# Binding the Lin1244/Lin1753-like N-terminal domain

The target is the Lin1244/Lin1753-like N-terminal domain-containing protein from Metabacillus bambusae.

Target sequence: MAKDAYYFKHDANARNDPKIKSLINKYGIEGYGRFWVVIEMLREAERYKLENKKYIWEALAEQMKIEVKAARQFIKDCTEEFELFSADDHCFYSVSLLKRMTELDEIREKRREAAFKSWEGRS

Starting minibinder: GYLSYEEVKRLMREAAAEVPGAEFLPLFAVRTSPDRVTYIAAVRLGDSYYFFFGRFEAPRDDLSVRREDAEEWAREVVAVLRREAAAQ

Predicted starting complex, target first:
């Protein structure tokens, strides 16, 4: 059962996303696919961030099907050159993803509270 | 049954081939938890690239997914690509 199936469209003439264009220019469409692999990993990570640890770099490399050194360089480029990620000494993350997931979590919390209050009011 | 990664890849390539002008590109798979996997299929149609996401239960450690789930995803992909092709 493929419940959450969805898609993303990238028009070659989409001139309003220069960061993605820079990524595609350097790494091709395969690199753009790997970017989405990383986003999927971030979406499932604690607080939507991935730690700068050896086992994380190894997991990224395995998931992207490339060498660890190449995976680290890819993340570095996405952070420093394309500015698609942000990083500190401990972790990296996507600001846009973090914002989207924080907003979603707030909606889920409000819905849970409303449902709880509705059940409390029933006799 | 279950389809392996390579069988899902073949299925999605065949799905893209049902739509004139669509070109199947790399298939990616990422394990998001011990029992879940996300497949990402890239397809070019005209001047646009499409990334389709299928999120599946994958209870084995080999990326395999239920045949029924993969086939449903393939049908959804074809439907989207046909709609997009008609809009171009």
């Amino acid at each position: 059962m493929a419940k959450d199936a969805y898609y993303f469209k990238h028009d070659a003439n989409a001139r309003n996303d220069p960061k993605i264009k820079s990524l595609i220019n350097k790494y091709g469409i395969e690199g753009y696919g790997r970017f989405w692999v990383v986003i999927e990993m971030l979406r499932e990570a604690e607080r939507y961030k991935l730690e700068n640890k050896k086992y994380i770099w190894e997991a990224l490399a395995e998931q992207m099907k490339i060498e660890v050194k190449a995976a680290r360089q890819f993340i570095k480029d996405c952070t420093e050159e394309f500015e698609l990620f942000s990083a500190d000494d401990h972790c990296f993350y996507s600001v846009s993803l973090l914002k989207r997931m924080t907003e979603l979590d707030e909606i889920r919390e409000k819905r849970r509270e409303a449902a709880f209050k509705s059940w409390e009011g029933r006799s | 049954g279950y389809l392996s990664y390579e069988e899902v890849k073949r299925l999605m390539r065949e799905a893209a081939a049902e739509v004139p002008g669509a070109e199947f590109l790399p298939l990616f798979a990422v394990r998001t938890s011990p029992d879940r996997v996300t497949y990402i299929a890239a397809v070019r149609l005209g001047d646009s690239y499409y990334f389709f996401f299928g999120r599946f239960e994958a209870p084995r450690d080999d990326l395999s997914v239920r045949r029924e789930d993969a086939e449903e995803w393939a049908r959804e992909v074809v439907a989207v690509l046909r709609r997009e092709a008609a809009a171009q």

All structures and effects described here are model predictions, untested by experiment.

## Loops and strands facing the target's helices

What do the binder replacements T32Y and D47G do to binding?

Result: They greatly weaken predicted binding. Both sit in loops, where T32 rests against target E44 and the backbone of D47 hydrogen-bonds to that of target A12. The variant has no reliable modelled placement, so contacts cannot explain the loss. The starting design remains the running best.

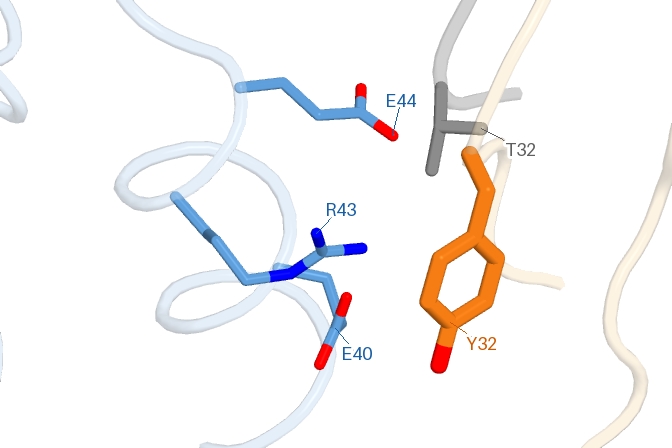
T32Y near target E40, R43 and E44, with the old side chain gray, the new one orange and target residues blue. The close-ups each come from a single predicted structure, whose polar contacts are dashed; the discussion ignores those that don't recur across predictions.

How does the A29L, G54S variant bind compared with the running best?

Result: It is predicted to bind more weakly. In the binder's first strand, A29 grazes target Q63, whereas leucine grazes V37. In the third strand, S54 adds contact with target A5. Meanwhile binder F28 leaves target E30, G33 and V37, suggesting that the added bulk unsettles a useful hydrophobic contact.

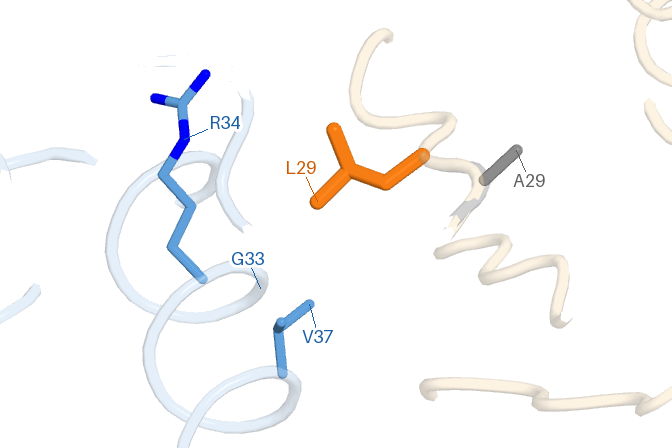
A29L near target G33, R34 and V37, with the old binder laid onto the new pose.

What is the predicted effect of V30I with F53L?

Result: Negative. In the first strand, I30 keeps target V37 and Q63 but trades E40 for M41. In the third, L53 retains the backbone hydrogen bond to target Y6 but no longer reaches W36. Losing that aromatic pairing may contribute, although neither replacement is tested alone.

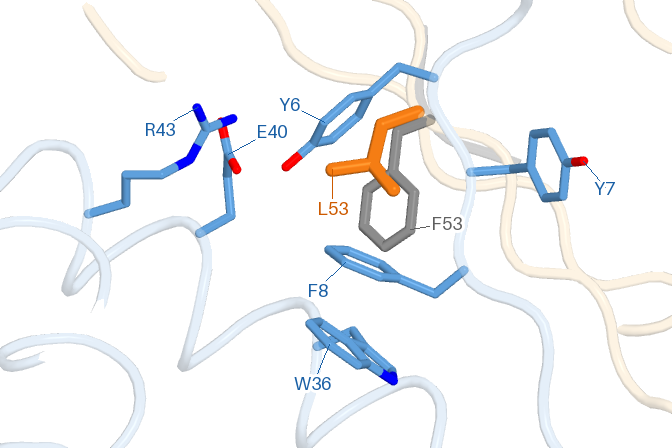
F53L among target Y6, Y7, F8, W36, E40 and R43.

## The strand that pairs with the target

Is binding impaired by Y49H with D69F?

Result: Yes, it is predicted to be impaired. Like the tyrosine, H49 bonds through its backbone to target H10 and touches I29. F69, in the binder's second helix, adds contact with target A2. However, binder F51 loses target I29, so a smaller, more polar neighbour may leave that hydrophobic patch less well covered.

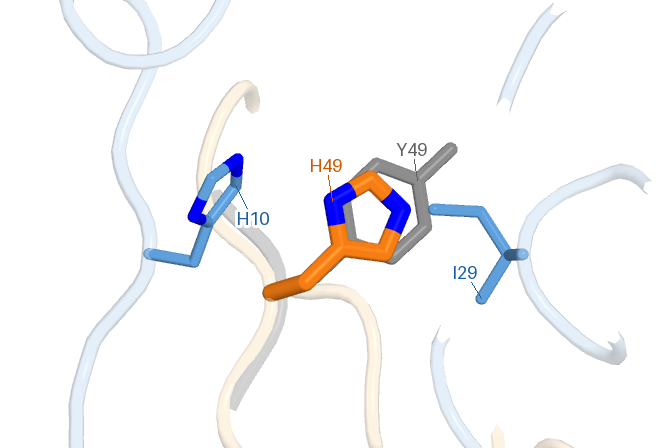
Y49H beside target H10 and I29.

In brief, what is the binding consequence of V30A with F51S?

Result: A steep predicted decline. Binder V30 lies against target V37, E40 and Q63, while F51, in the third strand, nestles among target I29, Y32, G33 and W36. The variant cannot be placed with confidence. Both replacements remove nonpolar bulk, plausibly leaving too little to anchor the binder.

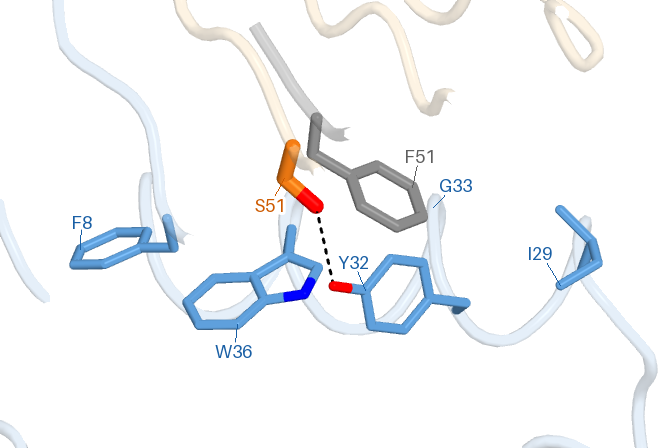
F51S with target F8, I29, Y32, G33 and W36.

Which binds more strongly, the F53Y, F56L variant or the running best?

Result: The running best, by a wide predicted margin. Y53 keeps target Y6, F8 and W36 but loses E40, and binder T38 loses its hydrogen bond to that glutamate. Position 56, further along the strand, makes no lasting contact either way. The added hydroxyl may fit this spot poorly.

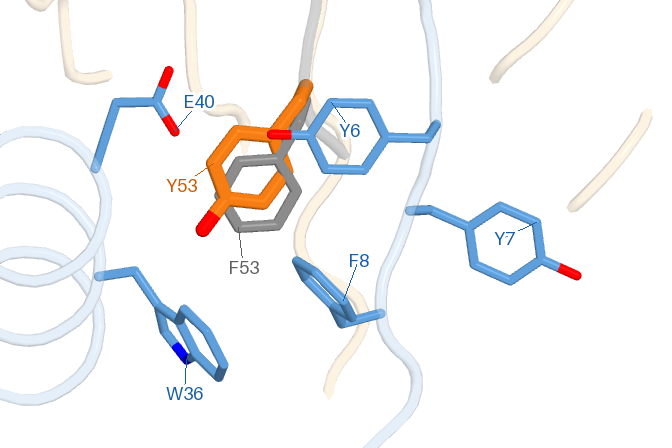
F53Y among target Y6, Y7, F8, W36 and E40.

What do Y49F and R83V do to binding?

Result: They sharply weaken predicted binding. Binder Y49 adjoins target H10 and I29, and R83, in the second helix, hydrogen-bonds to target Y7. Phenylalanine lacks the hydroxyl, and valine cannot make arginine's bond. With no dependable model of the complex, the cause stays open.

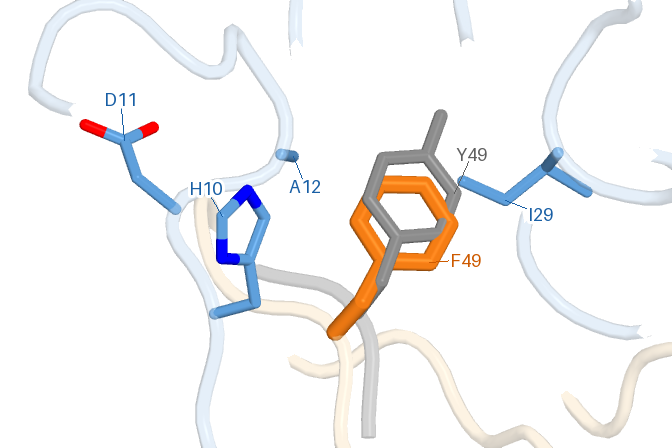
Y49F near target H10, D11, A12 and I29.

## The hydrophobic face and its polar rim

How does the P26L, T32Y variant bind compared with the running best?

Result: It is predicted to bind more tightly and becomes the running best, with both replacements carried forward. L26, in the first strand, touches target E30 as proline does. Where threonine meets only target E44, binder Y32 also spreads across M41, A45 and L50, a largely nonpolar patch suited to a broad ring. That is an attractive explanation, but T32Y fares badly alongside D47G, so context evidently matters.

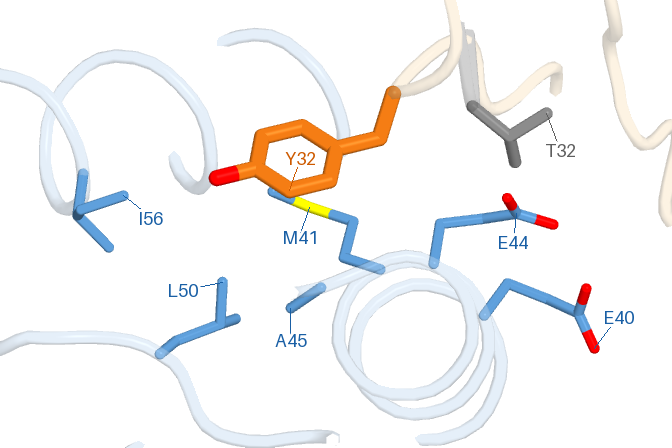
T32Y with target E40, M41, E44, A45, L50 and I56.

In brief, what is the predicted effect of F51I with F53H?

Result: Strongly negative. Both positions keep their backbone bonds, but I51 gives up target I29 and G33. H53 gains hydrogen bonds to target Y6 and E40. These polar gains apparently cannot make up for reduced hydrophobic bulk at the centre of the interface.

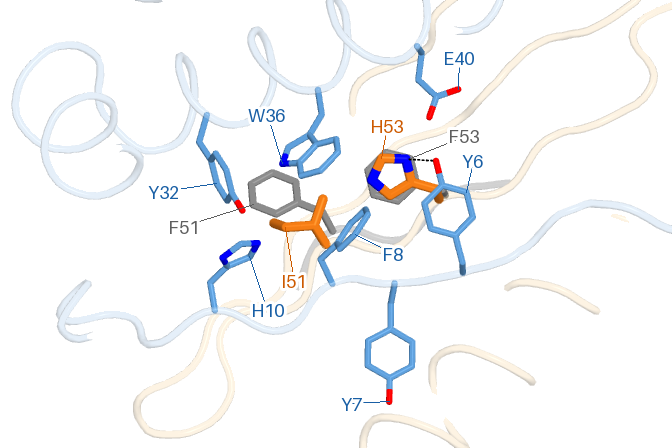
F53H and F51I among target Y6, Y7, F8, H10, Y32, W36 and E40.

Is binding impaired by S48K with E84Q?

Result: No, predicted binding is preserved, and the running best stays unchanged. K48, in the third strand, still touches target K9 but loses serine's hydrogen bond to D11. In the second helix, Q84 hydrogen-bonds to target K9 in place of glutamate's salt bridge. This polar edge seems to tolerate some exchange.

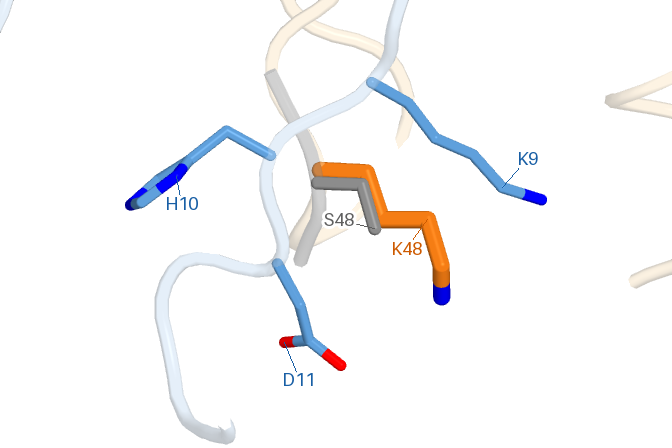
S48K beside target K9, H10 and D11.

In brief, what is the binding consequence of Y50P with F56M?

Result: A large predicted decline. In the third strand, binder Y50 lies along target Y7 and K9, while F56 only brushes K3. No trustworthy arrangement emerges for the variant. Proline removes the aromatic ring and lacks a backbone amide hydrogen, so it probably disrupts the strand that pairs with the target.

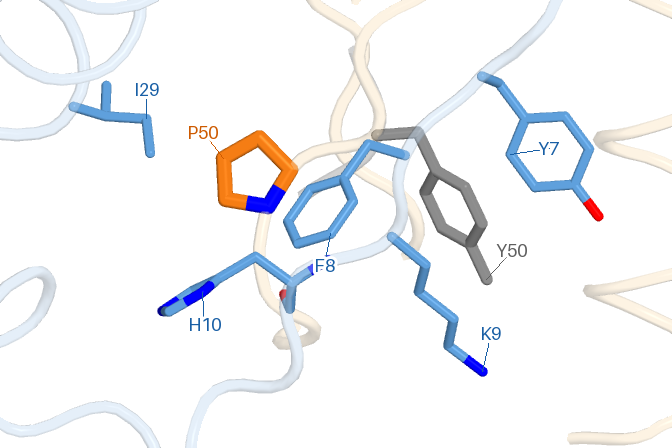
Y50P near target Y7, F8, K9, H10 and I29, with the variant laid onto the earlier design's pose.

Which binds more strongly, the L26A, F51L variant or the running best?

Result: The running best is predicted to be stronger. A26 still touches target E30. L51 holds target Y32, G33 and W36 but, like isoleucine, misses I29, and the binder's own Y32 loses target L50. An aliphatic side chain seems to fill this site less fully than phenylalanine.

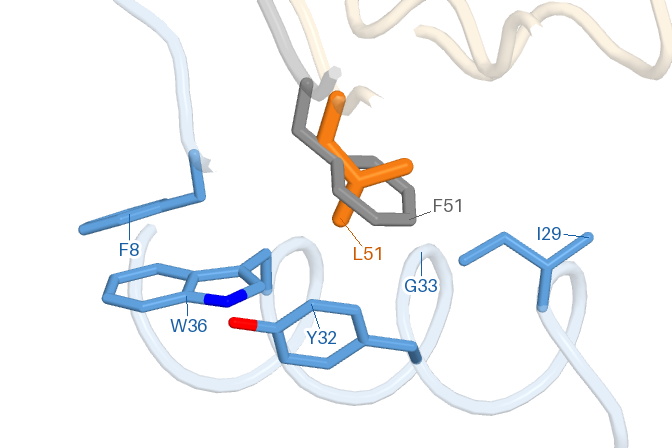
F51L among target F8, I29, Y32, G33 and W36.

What do R36S and S48A do to binding?

Result: They weaken predicted binding. S36, in the second strand, cannot make arginine's salt bridge to target E44. A48 loses the hydrogen bond to target D11, and binder R55 loses its salt bridge to target E40. Since the D11 bond also disappears in the neutral S48K variant, the lost charge pairs are the likelier cause.

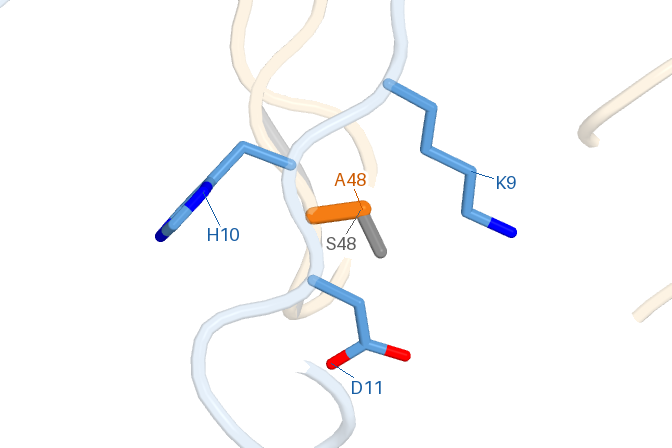
S48A beside target K9, H10 and D11.

How does the V30A, E76D variant bind compared with the running best?

Result: It is predicted to bind far more weakly. A30 touches target Q63 instead of V37 and E40, and binder Y32 slips off target A45 and L50. Position 76, in the second helix, has only marginal contact before and after. Valine's bulk may help seat the neighbouring loop.

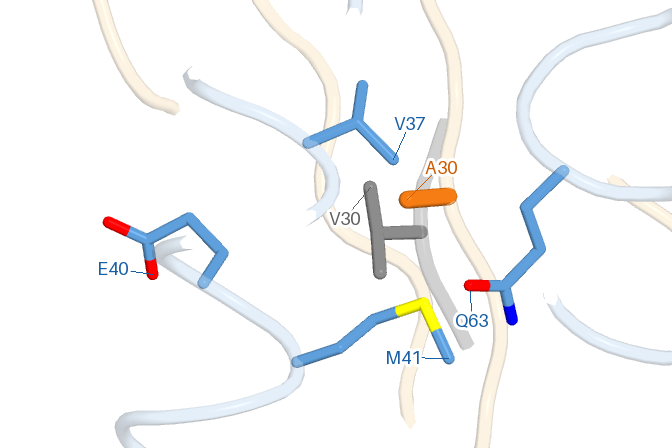
V30A near target V37, E40, M41 and Q63.

## The strands and their flanking loops

What is the predicted effect of D47G with E57L?

Result: Positive, and both replacements pass into the new running best. G47 preserves the backbone bond to target A12, and binder Y49 gains contact with target H10. L57, in the third strand, lacks glutamate's contact with target M1. Glycine may ease the turn into this strand, but contacts say little about the gain. T32Y and D47G now coexist despite their poor showing in the starting design, so that outcome depends on the surrounding sequence.

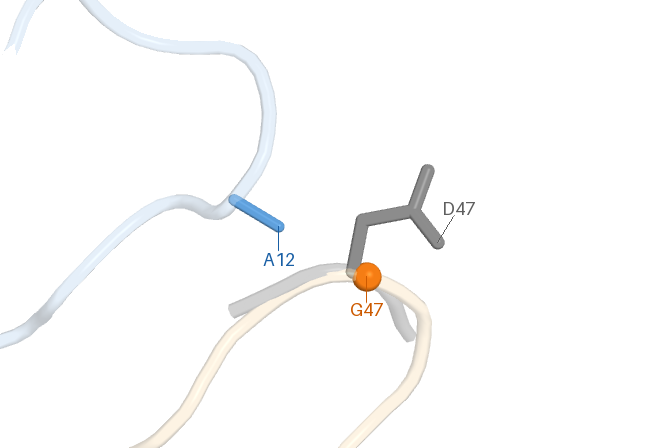
D47G beside target A12.

Is binding impaired by L26V with Y50K?

Result: Yes, severely, according to the prediction. V26 only skims target E30. K50 abandons tyrosine's contact with target Y7, forming a salt bridge with D11 while sitting near the like-charged K9. The binder shifts: F51 now pairs its backbone with target H10, and binder Y32 leaves target M41, A45 and L50. The ring at position 50 may help hold the strands in register.

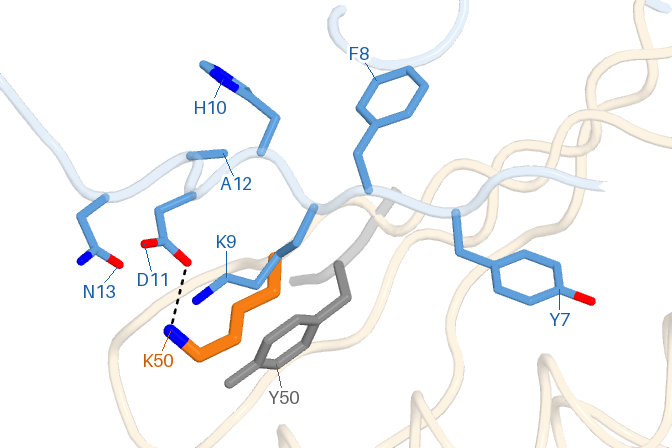
Y50K with target Y7, F8, K9, H10, D11, A12 and N13.

What is the binding consequence of D62S with L63D?

Result: Improvement, as modelled, and both replacements join the running best. Neither loop position contacts the target consistently, before or after. Elsewhere, binder R31 gains a salt bridge to target E62, while binder Y32 loses target E44. Any benefit is presumably indirect, perhaps through the loop's shape.

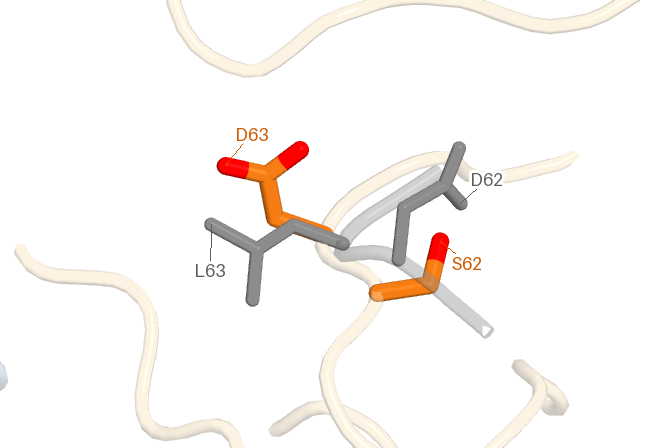
D62S and L63D, with no target residue close enough to be drawn.

Which binds more strongly, the L26R, F51I variant or the running best?

Result: The running best is predicted to be much stronger. R26 forms a salt bridge with target E30 but also approaches the positively charged R34, which may offset it. I51 loses side-chain contact with target F8, I29 and G33, again suggesting that isoleucine underfills this site.

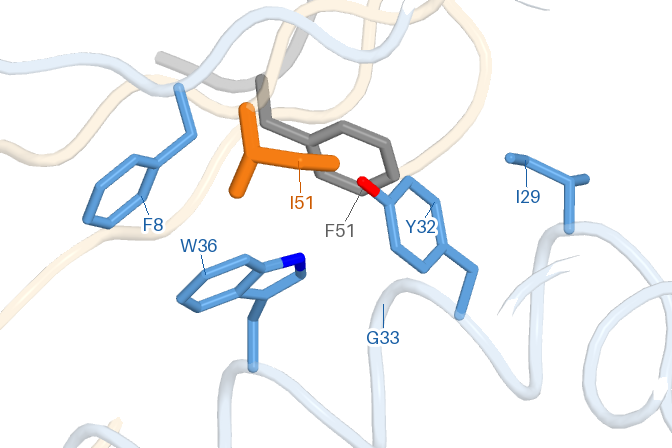
F51I among target F8, I29, Y32, G33 and W36.

## What this target wants from a binder

The best design overall carries P26L, T32Y, D47G, E57L, D62S and L63D. It is predicted to bind far better than the starting design, with a confidently modelled interface.

Final sequence: GYLSYEEVKRLMREAAAEVPGAEFLLLFAVRYSPDRVTYIAAVRLGGSYYFFFGRFLAPRDSDSVRREDAEEWAREVVAVLRREAAAQ

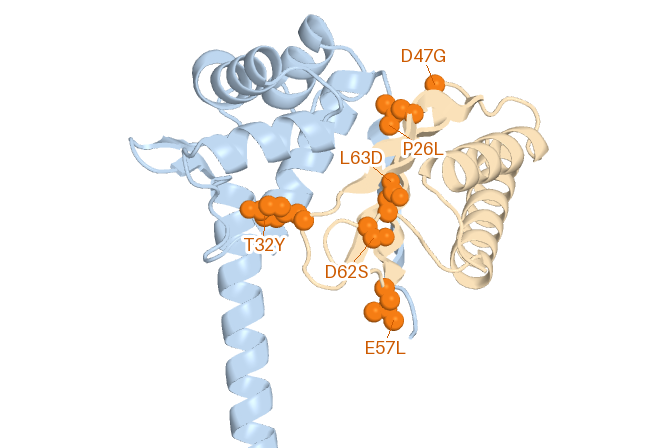
The whole final complex, with the target pale blue, the binder pale orange and side chains that differ from the start as orange spheres.

The predictions favor a binder strand whose backbone pairs with the target's stretch from D4 to A12, carrying aromatic side chains. Binder F51 fills the site formed by target F8, I29, Y32, G33 and W36, and F53 meets target Y6, F8, W36 and E40. Binder Y49 covers target I29, while Y50 lies along target Y7 and K9.

Against the target's helices, they favor hydrophobic residues: binder F28, V30 and I40 around target V37, L26 by target E30 and, in a compatible sequence, Y32 over target M41, A45 and L50. At the rim, they favor arginines such as binder R55 and R31 facing target E40 and E62, with some polar freedom near target K9.

Because every replacement comes paired with another, individual credit remains uncertain. Still, the predictions argue against smaller or more polar residues at binder positions 51 and 53, alanine at 30, proline or lysine at 50, and trading hydrophobic fit for an extra hydrogen bond or salt bridge.